# Refining an antibody Fv against an Rrf2-family regulator

The binder covers a largely helical surface of an Rrf2-family transcriptional regulator from the Terrabacteria group. Helices in the later part of the target chain present a mix of charged and hydrophobic side chains, bordered by short loops and helical segments from earlier in the sequence. Every structure here is computed, and every statement about binding is inferred from those models rather than measured.

Target sequence: MTSELTVAIHAAVYLAHKNAPQSSDELAVNICTHPVRVRKIMAALCRAGIAVSQEGSEGGYRLCRSPQAITLRQIAEALNVALVESKWQSGDPEMSCLVASGMAREMDKIYRSLNEQCLESLDRLTLWDLLQDLFISQPENIIMKKKEELIHENLR

Starting Fv: VH: QVQLQQSGPGLVKPSQTLSLTCGISGDSVSNSYPEWNWLRQSPSRGLEWLGRTSVRLYWRNDYAVSMKSRITINPDTSRNQFSLQLNSVTPEDTAVYYCARVGGEDNPDGRFAFDVWGRGTLVTVSS VL: QSVLTQPPSASGTPGQRVTISCSGSSSNIGIFSVNWYQQVPGKPPKLLIYYNDERPSGVSDRFSGSKSGTSASLAISGLQSEDEADYYCEAPDLELAQDVFGGGTKLTVL

Folding the sequences together gives this model.
């Protein structure tokens, strides 16, 4: 299931952007998901040494590696999720027909190979690549944000 | 060992197009880990990043906001090189132009830094 | 005006320790790692420090880097005459969505 990967990457990008501790509630608002889900995912990132949690009133999560040093592969591996998988196997290993008894192993080899290719692609993307893509494609967005702030202040 | 060889004219007239080429040996422009960059250096502005071409999931080009309207960077896989075109130049574009590699996860000695540089090409914009 | 601010010059005598500062903001050094480059006159820049404090192979351990908040520092211990060069800091900047450099510091060895 790739939705956990989406939440983890989104959380990591947001933490890099904010450059300050963020609570599971703050992350959940930005990601549009539940804080319990965020805490579970952030626990995995913390175990992998990608993020740290801080206690107290100034607490929350922050990254403990530079965004340039955090690949999407590292995040996927921290979650231990398969990007391509089958939830059930075909055939039956007890059957005498070699197709019936052997195809599940052949499909496992294929899925493992496809997953490694996906991980190799994710290894080429960092949090900085995502941040740069979000901001370099939006120079007008920065201008529009300033215009929206001025309009908001004038109308409110 | 990765080396970058720059070529192109050193004198360009105002309003014309500056055109430079960077040849790559010991690596490939289509390698999906590094980024292939153009920078320039002048006494008044120091070092400036101009743009890059790279292959991650797909070919992409990224350009400095100030240069976006005038700049094109093109990879050439058959010749293993990448080019810079800068349109409508003025004397303020006079600088030493560098091509440079940013290494990726495959480079333990400078990952995500400009780890290989060309020798530089002085381009003077003057009539 | 460069996005990252460095003193335009620095100096020291052989054997001394010299530091060169690089002042940025929350959109660059506050978020990202800093790299340092040495440029001898007439030559291209050479990578000196990456990831705030890492040295490439072949760079003397007399060079060290650090980062605190939105500022970075390059230190050169045991100053030698061949350290006379220009030094640049560099980092990504999120708001500009590009790499930015300091204005450079000319180091003179007296």
């Amino acid at each position: 299931m790739t939705s956990e990967l989406t939440v983890a990457i989104h959380a990591a990008v947001y933490l890099a952007h904010k450059n300050a501790p963020q609570s599971s509630d703050e992350l959940a608002v930005n990601i549009c998901t539940h804080p319990v889900r965020v805490r579970k995912i952030m626990a995995a990132l913390c175990r992998a040494g990608i993020a740290v949690s801080q206690e107290g009133s100034e607490g929350g999560y922050r990254l403990c590696r530079s965004p340039q040093a955090i690949t999407l592969r590292q995040i996927a591996e921290a979650l231990n999720v398969a990007l391509v998988e089958s939830k059930w196997q075909s055939g039956d290993p007890e059957m005498s027909c070699l197709v019936a008894s052997g195809m599940a192993r052949e499909m496992d080899k294929i899925y493992r190979s496809l997953n490694e290719q996906c991980l190799e692609s994710l290894d080429r993307l960092t949090l900085w690549d995502l941040l740069q893509d979000l901001f370099i494609s939006q120079p007008e967005n920065i201008i529009m944000k300033k215009k929206e702030e001025l309009i908001h202040e004038n109308l409110r | 060992q990765v080396q970058l060889q720059q070529s192109g004219p050193g004198l360009v007239k105002p309003s014309q197009t500056l055109s430079l080429t960077c040849g790559i040996s010991g690596d490939s422009v289509s390698n999906s880990y590094p980024e292939w960059n153009w920078l320039r250096q002048s006494p008044s502005r120091g070092l400036e990043w101009l743009g890059r071409t790279s292959v991650r999931l797909y070919w992409r080009n990224d350009y400095a906001v100030s240069m976006k309207s005038r700049i094109t960077i093109n990879p050439d896989t058959s010749r293993n090189q990448f080019s810079l075109q800068l349109n409508s130049v003025t004397p303020e574009d006079t600088a030493v132009y560098y091509c440079a590699r940013v290494g990726g996860e495959d480079n333990p000695d400078g990952r995500f830094a400009f780890d290989v540089w060309g020798r530089g090409t002085l381009v003077t914009v003057s009539s | 005006q460069s996005v990252l601010t460095q003193p335009p010059s620095a100096s020291g005598t052989p054997g001394q320790r010299v530091t060169i500062s690089c002042s940025g903001s929350s959109s660059n050094i506050g978020i990202f790692s800093v790299n340092w480059y040495q440029q001898v006159p007439g030559k291209p820049p050479k990578l000196l420090i990456y990831y705030n404090d890492e040295r490439p192979s072949g760079v003397s351990d007399r060079f060290s880097g650090s980062k605190s908040g939105t500022s970075a520092s390059l230190a050169i211990s045991g100053l030698q005459s061949e350290d006379e060069a220009d030094y640049y800091c560099e980092a990504p900047d999120l708001e500009l969505a590009q790499d930015v450099f300091g204005g450079g510091t000319k180091l003179t060895v007296l």

HC and LC denote the binder's heavy and light chains, each numbered sequentially rather than by an antibody scheme. In the starting model, the HC meets the target around Arg124, Leu125 and Asp129, while the LC covers target Pro67, Gln68, Trp128 and Phe135. Each variant is built on, and compared with, the best design so far, called the current lead.

## Variant 1: Both CDR3 loops

HC Arg111Phe/LC Gln98Ile leaves predicted binding about the same. HC Arg111 only grazes target Ala69, and phenylalanine finds no steady partner. LC Gln98 lightly touches target Trp128 and Gln132, whereas isoleucine packs against target Ile136.

The pose also shifts. LC Leu94 trades target Leu131 for Asn19, and HC Ser32 loses its hydrogen bond to target Arg124. These gains and losses may simply cancel, and the starting design remains the current lead.

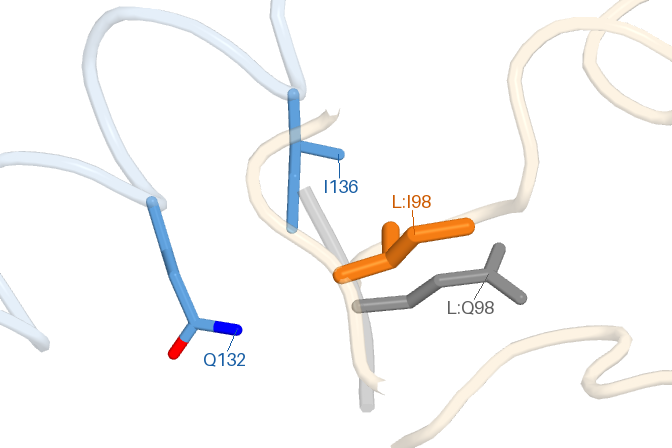
LC Gln98Ile near target Gln132 and Ile136, with the old side chain gray, the new one orange and target residues blue. In every panel, a dashed line is a polar contact in that particular model; the description keeps to bonds found in a majority of the models.

## Variant 2: CDR-H2, CDR-H3 and CDR-L3

HC Arg60Asn/Arg111Lys/Phe112Leu with LC Leu94Glu underperforms badly in silico and is dropped. The model cannot place this variant reliably, so only the old contacts offer clues.

HC Arg60 packs against target Asp133, HC Phe112 against target Gln68 and Thr126, and LC Leu94 against target His17, Leu131 and Phe135; HC Arg111 is marginal. Putting glutamate against a mostly nonpolar patch could be costly, as could removing a positive charge beside an aspartate. With four simultaneous substitutions, none can be singled out.

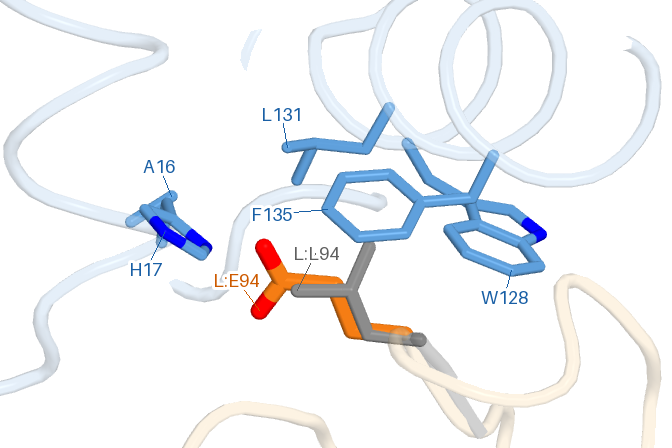
LC Leu94Glu, with the variant laid onto the earlier design's pose, near target Ala16, His17, Trp128, Leu131 and Phe135.

## Variant 3: CDR-H2

HC Arg56Ser is predicted to weaken binding sharply. In the current lead, this arginine forms a salt bridge with target Asp129, hydrogen-bonds to the backbone of target Arg124, and packs against both that residue and Leu125.

The variant has no dependable pose and is discarded. Serine is short and neutral, so the likely explanation is a loss of both reach and charge. HC Glu35 also lies near target Asp129, and a positive neighbor may help offset the repulsion between them.

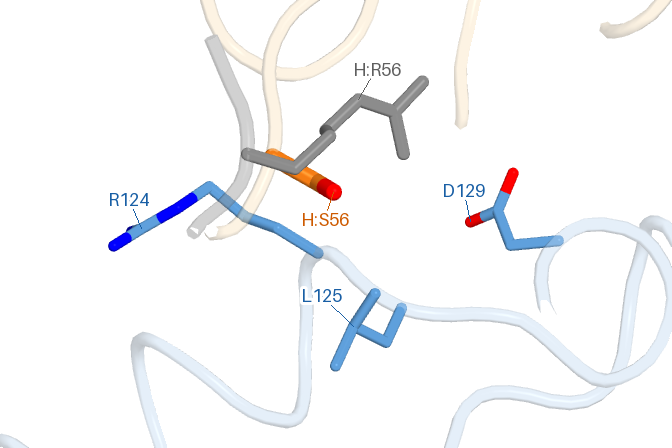
HC Arg56Ser beside target Arg124, Leu125 and Asp129.

## Variant 4: CDR-H2 and CDR-L3

Combining HC Leu57Arg with LC Leu94Val/Glu95Asp/Asp99Leu is predicted to diminish binding, so the current lead stays. HC Leu57 rests on target Ser121 and Leu125, and LC Leu94 on the patch around target Phe135. Neither LC Glu95 nor LC Asp99 holds a steady contact.

Arginine brings a charge to a nonpolar contact, and valine reaches less far than leucine. Either might hurt, but the variant's placement is too uncertain to tell.

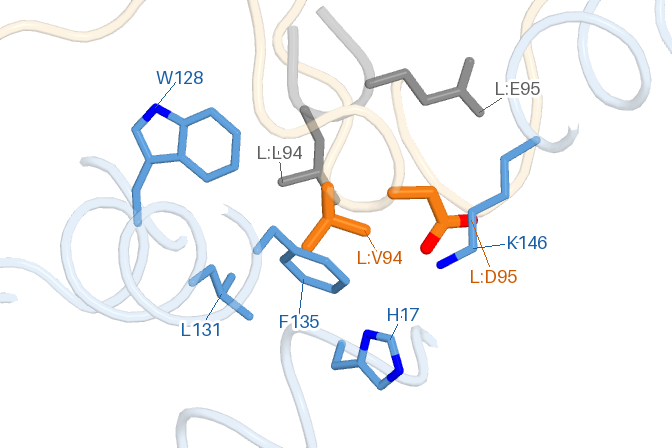
LC Leu94Val/Glu95Asp near target His17, Trp128, Leu131, Phe135 and Lys146.

## Variant 5: CDR-L1 and CDR-L3

LC Ser33Asp/Gln98Ala falls far below the current lead in silico and is set aside. LC Ser33 hydrogen-bonds to target Ser66 and, through its backbone, to target Gln68. LC Gln98 only brushes target Trp128 and Gln132.

No trustworthy complex emerges. Aspartate may disturb the serine's hydrogen bonds in this particular pose, or alanine may give CDR-L3 less support. The pair does not separate these possibilities.

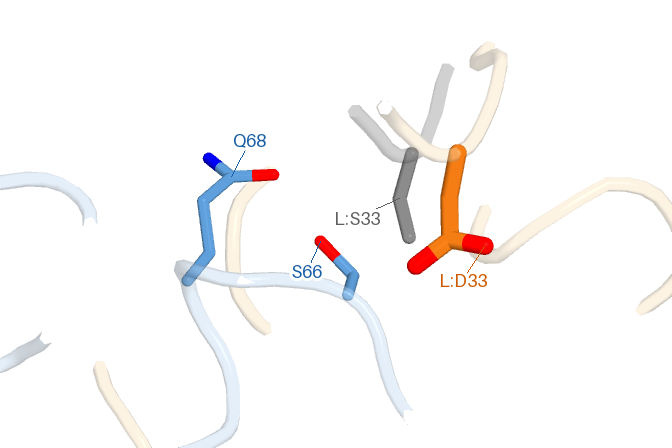
LC Ser33Asp beside target Ser66 and Gln68.

## Variant 6: CDR-L3

With LC Glu95Leu, predicted binding is essentially unchanged. The glutamate has no steady partner, while leucine skims target Phe135, Gln138, Ile143, Lys146 and Leu150. Elsewhere, HC Val65 picks up target Glu140 and Ile143, and LC Gln1 meets target Ile151.

These additions lie mostly toward the target's C-terminal end. A wider footprint brings no evident benefit here, and the substitution is not kept.

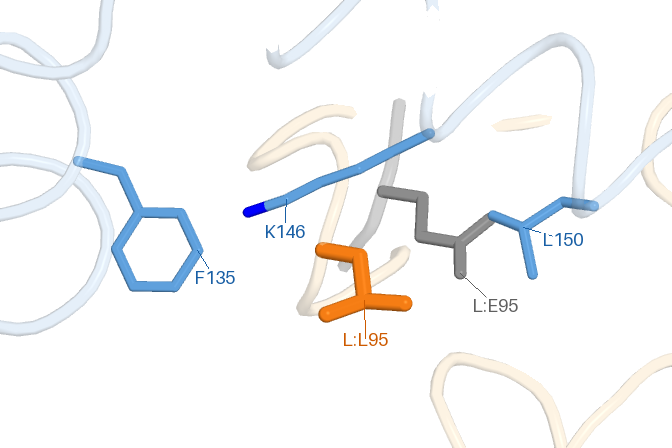
LC Glu95Leu near target Phe135, Lys146 and Leu150.

## Variant 7: CDR-H3

HC Phe112Val performs on a par with the current lead in silico. Valine keeps the packing against target Gln68 but gives up Thr126. HC Arg56 also stops packing against target Arg124, and LC Leu94 leaves target His17.

The aromatic ring therefore seems dispensable, since a smaller side chain can still reach target Gln68. With no gain, the current lead stays.

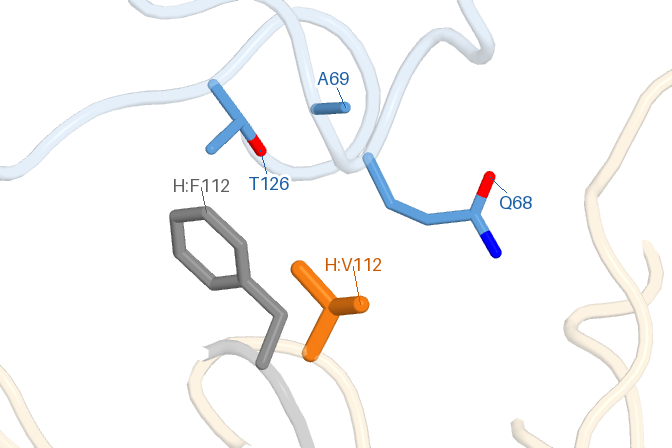
HC Phe112Val near target Gln68, Ala69 and Thr126.

## Variant 8: CDR-L3

LC Ala97Leu is predicted to strengthen binding and becomes the current lead. Alanine already packs against target Phe135 and Ile136, with a backbone hydrogen bond to target Gln132. Leucine retains all of these and also reaches target Trp128.

The larger nonpolar side chain probably fills this hydrophobic patch more completely. Nearby, LC Leu94 moves from target His17 and Leu131 to Asn19. Because this is a single substitution, the predicted gain can be assigned to LC position 97.

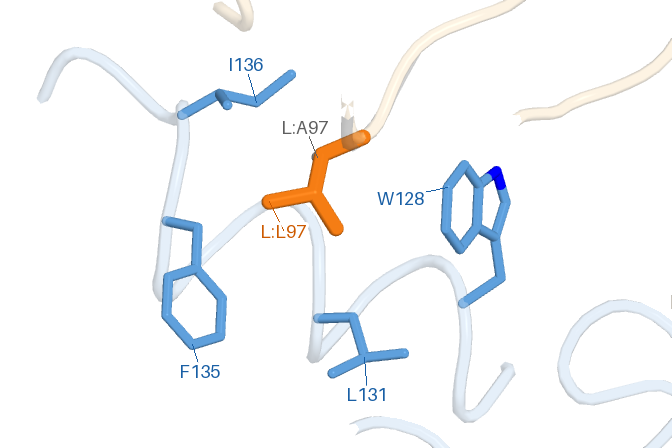
LC Ala97Leu, with the old binder laid onto the new pose, among target Trp128, Leu131, Phe135 and Ile136.

## Variant 9: CDR-H2 and CDR-H3

HC Arg56Lys/Phe112Asn outperforms the current lead in silico, and both substitutions are carried forward. Lysine preserves the salt bridge to target Asp129 and packs against that residue and Arg124. It gives up the arginine's hydrogen bond to the target backbone and its contact with target Leu125. Asparagine packs against target Gln68, the phenylalanine's only packing partner by this stage.

Set beside variant 3, this suggests that HC position 56 needs a long, positive side chain, though not necessarily arginine. Asparagine may suit a polar glutamine neighbor, but the contacts do not reveal which substitution provides the gain.

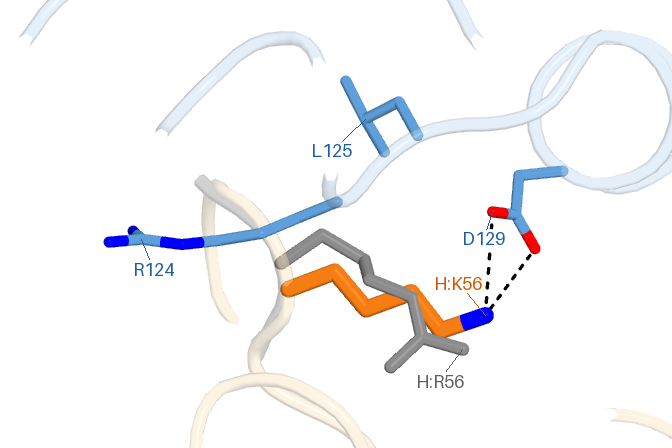
HC Arg56Lys beside target Arg124, Leu125 and Asp129.

## Variant 10: CDR-H3 and CDR-L1

A steep drop in predicted binding follows HC Arg111Asn/LC Phe32Ile, and the pair is rejected. HC Arg111 now just grazes target Asp123, whereas LC Phe32 packs against target Pro67, Gln68 and Trp128. The variant's own pose is unresolved.

A flat aromatic ring fits well against proline and tryptophan, and branched isoleucine may not reproduce that fit. Since HC Arg111 was replaced without net harm in variant 1, LC Phe32Ile is the likelier cause, though it is not tested alone.

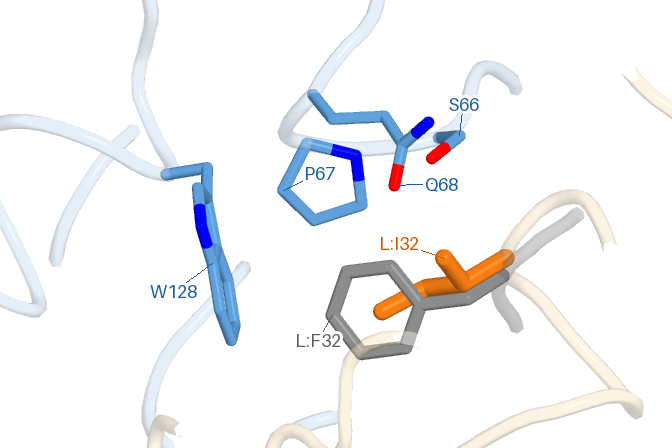
LC Phe32Ile near target Ser66, Pro67, Gln68 and Trp128.

## Variant 11: CDR-H3

HC Asp106Gly makes no appreciable difference in silico. Neither aspartate nor glycine holds a steady contact with the target, which fits the neutral result. The current lead keeps its aspartate.

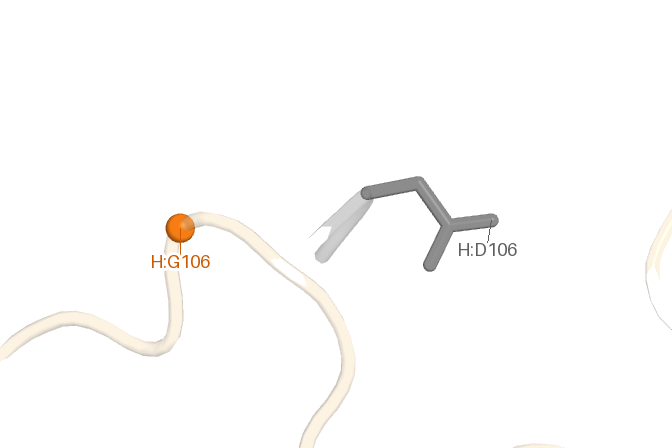
HC Asp106Gly, with the old binder laid onto the new pose and no target residue close enough to be drawn.

## Variant 12: CDR-H1, CDR-H3 and CDR-L1

HC Ser32Gly/Glu105Gly/Asp106Gly with LC Ser33Asp is predicted to boost binding, and all four enter the new lead. HC Gly32 gives up the serine's hydrogen bond and packing with target Arg124, retaining only a light touch. HC position 105 stays out of contact, while HC Gly106 now brushes target Thr71. LC Asp33 grazes target Ser66 and Ala69.

The pose shifts: HC Tyr33 gains packing against target Asp123, HC Asn112 hydrogen-bonds to the backbone of target Gln68, and LC Ile31 loses a backbone hydrogen bond to target Ser66. The glycines may let the loops settle differently, although HC Asp106Gly alone was neutral and no single substitution can take the credit.

LC Ser33Asp also appeared in variant 5. By now the serine it replaces has no steady contact, which may explain why aspartate is tolerated here.

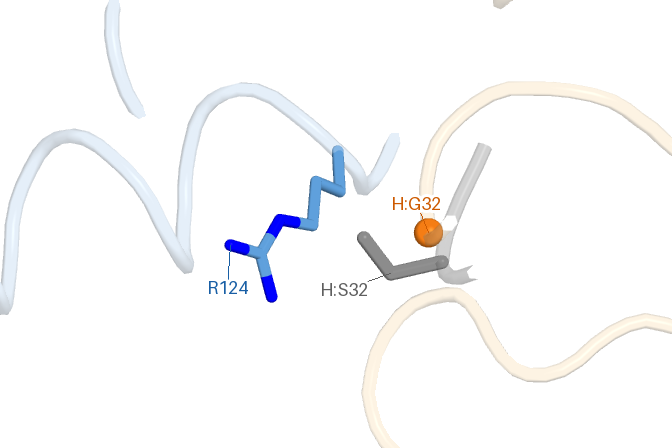
HC Ser32Gly beside target Arg124.

## Variant 13: CDR-L1 and CDR-L3

LC Gly30Asp/Gln98Ala underperforms the current lead in silico and is not retained. LC position 30 has no steady contact before or after, and alanine brushes target Trp128 and Gln132 much as glutamine does.

The losses appear elsewhere, as HC Tyr33 leaves target Asp123 and LC Ile31 leaves target Pro67. Replacing glycine might reshape CDR-L1 and displace the neighboring isoleucine. However, both variants carrying LC Gln98Ala fare worse, so that substitution also remains suspect.

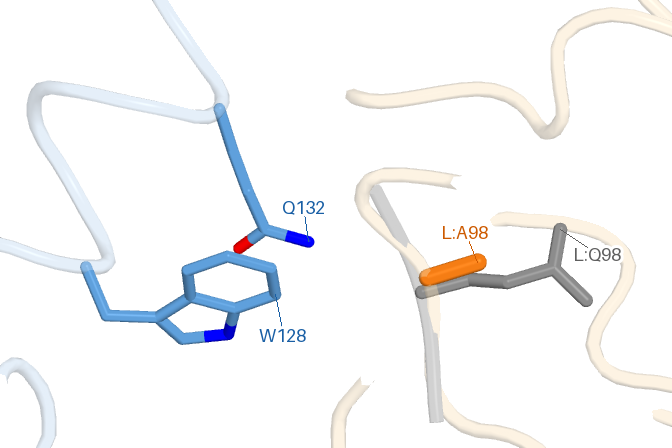
LC Gln98Ala near target Trp128 and Gln132.

## Variant 14: CDR-H2, CDR-H3, CDR-L1 and CDR-L3

HC Lys56Ser/Gly106Glu with LC Phe32Gln/Leu97Val is predicted to diminish binding severely. It yields no credible pose and is discarded.

Serine cannot form the salt bridge of HC Lys56 with target Asp129. Glutamine lacks the ring that LC Phe32 sets against target Pro67 and Trp128, and valine shortens the reach of LC Leu97 into the hydrophobic patch. Glutamate adds bulk and charge where HC Gly106 skims target Thr71. Serine at HC position 56 was damaging alone in variant 3 and may be sufficient here, though the others could contribute.

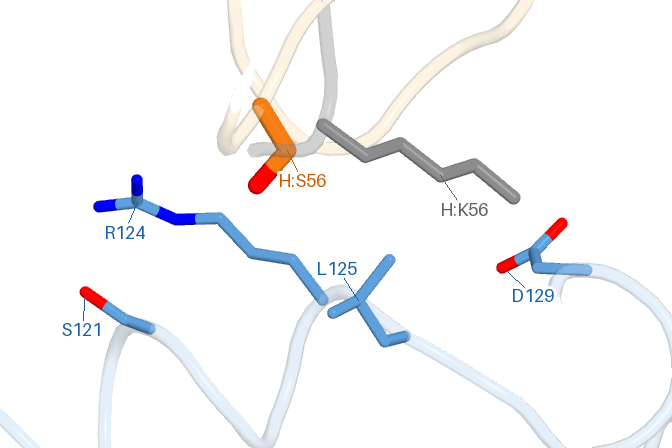
HC Lys56Ser, with the variant laid onto the earlier design's pose, near target Ser121, Arg124, Leu125 and Asp129.

## Variant 15: CDR-L1

LC Ser27Asp neither raises nor lowers predicted binding noticeably. Both side chains make only glancing contact with target Asn19, so the added charge seems to matter little at this edge of the interface. The current lead stands.

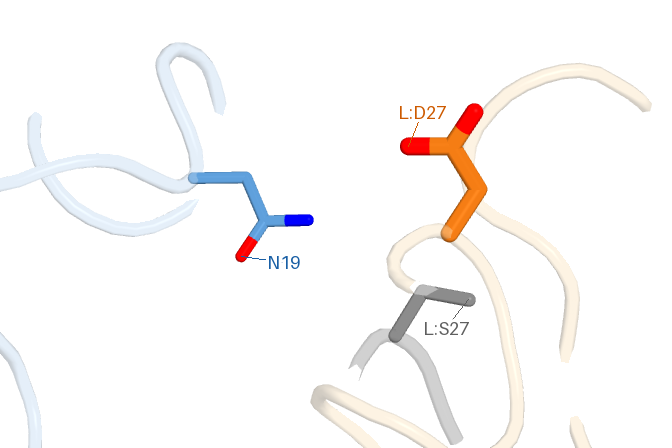
LC Ser27Asp beside target Asn19.

## The resulting design

The best design is variant 12, which accumulates HC Ser32Gly/Arg56Lys/Glu105Gly/Asp106Gly/Phe112Asn and LC Ser33Asp/Ala97Leu. It far outperforms the starting Fv in silico, although confidence in its modelled interface is only moderate.

Final Fv: VH: QVQLQQSGPGLVKPSQTLSLTCGISGDSVSNGYPEWNWLRQSPSRGLEWLGRTSVKLYWRNDYAVSMKSRITINPDTSRNQFSLQLNSVTPEDTAVYYCARVGGGGNPDGRNAFDVWGRGTLVTVSS VL: QSVLTQPPSASGTPGQRVTISCSGSSSNIGIFDVNWYQQVPGKPPKLLIYYNDERPSGVSDRFSGSKSGTSASLAISGLQSEDEADYYCEAPDLELLQDVFGGGTKLTVL

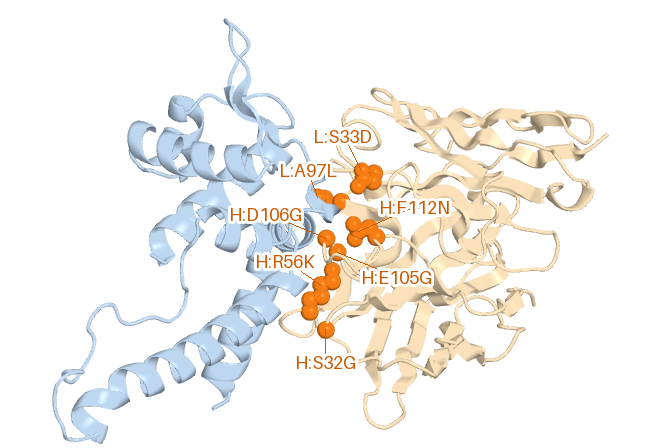
The whole final complex, with the target pale blue, the binder pale orange and side chains that differ from the start shown as orange spheres.

## What the predictions favor for this target

The clearest preferences come from single substitutions. At HC position 56, the predictions favor a long, positive side chain paired with target Asp129. At LC position 97, they favor leucine over alanine, packed against target Trp128, Phe135 and Ile136. Combined substitutions also suggest keeping an aromatic ring at LC position 32, against target Pro67, Gln68 and Trp128.

Polar contacts surround these anchors in the final model. HC Tyr33, Arg52 and Tyr58 hydrogen-bond to target Asp123, Gln132 and Asp133 respectively, and HC Arg60 to the backbone of target Asp129. A compact residue suffices at HC position 112, where asparagine bonds to the backbone of target Gln68. HC Leu57, on target Leu125, and LC Leu94, on target Asn19, are replaced only in combinations that underperform, so leucine is the cautious choice at both.

The predictions argue against a short, neutral residue at HC position 56 and, less firmly, against losing the LC Phe32 ring or trimming LC Gln98 to alanine. They show no reward for adding glancing contacts at the rim alone. The favored binder keeps the salt bridge to target Asp129 and packs closely around target Trp128.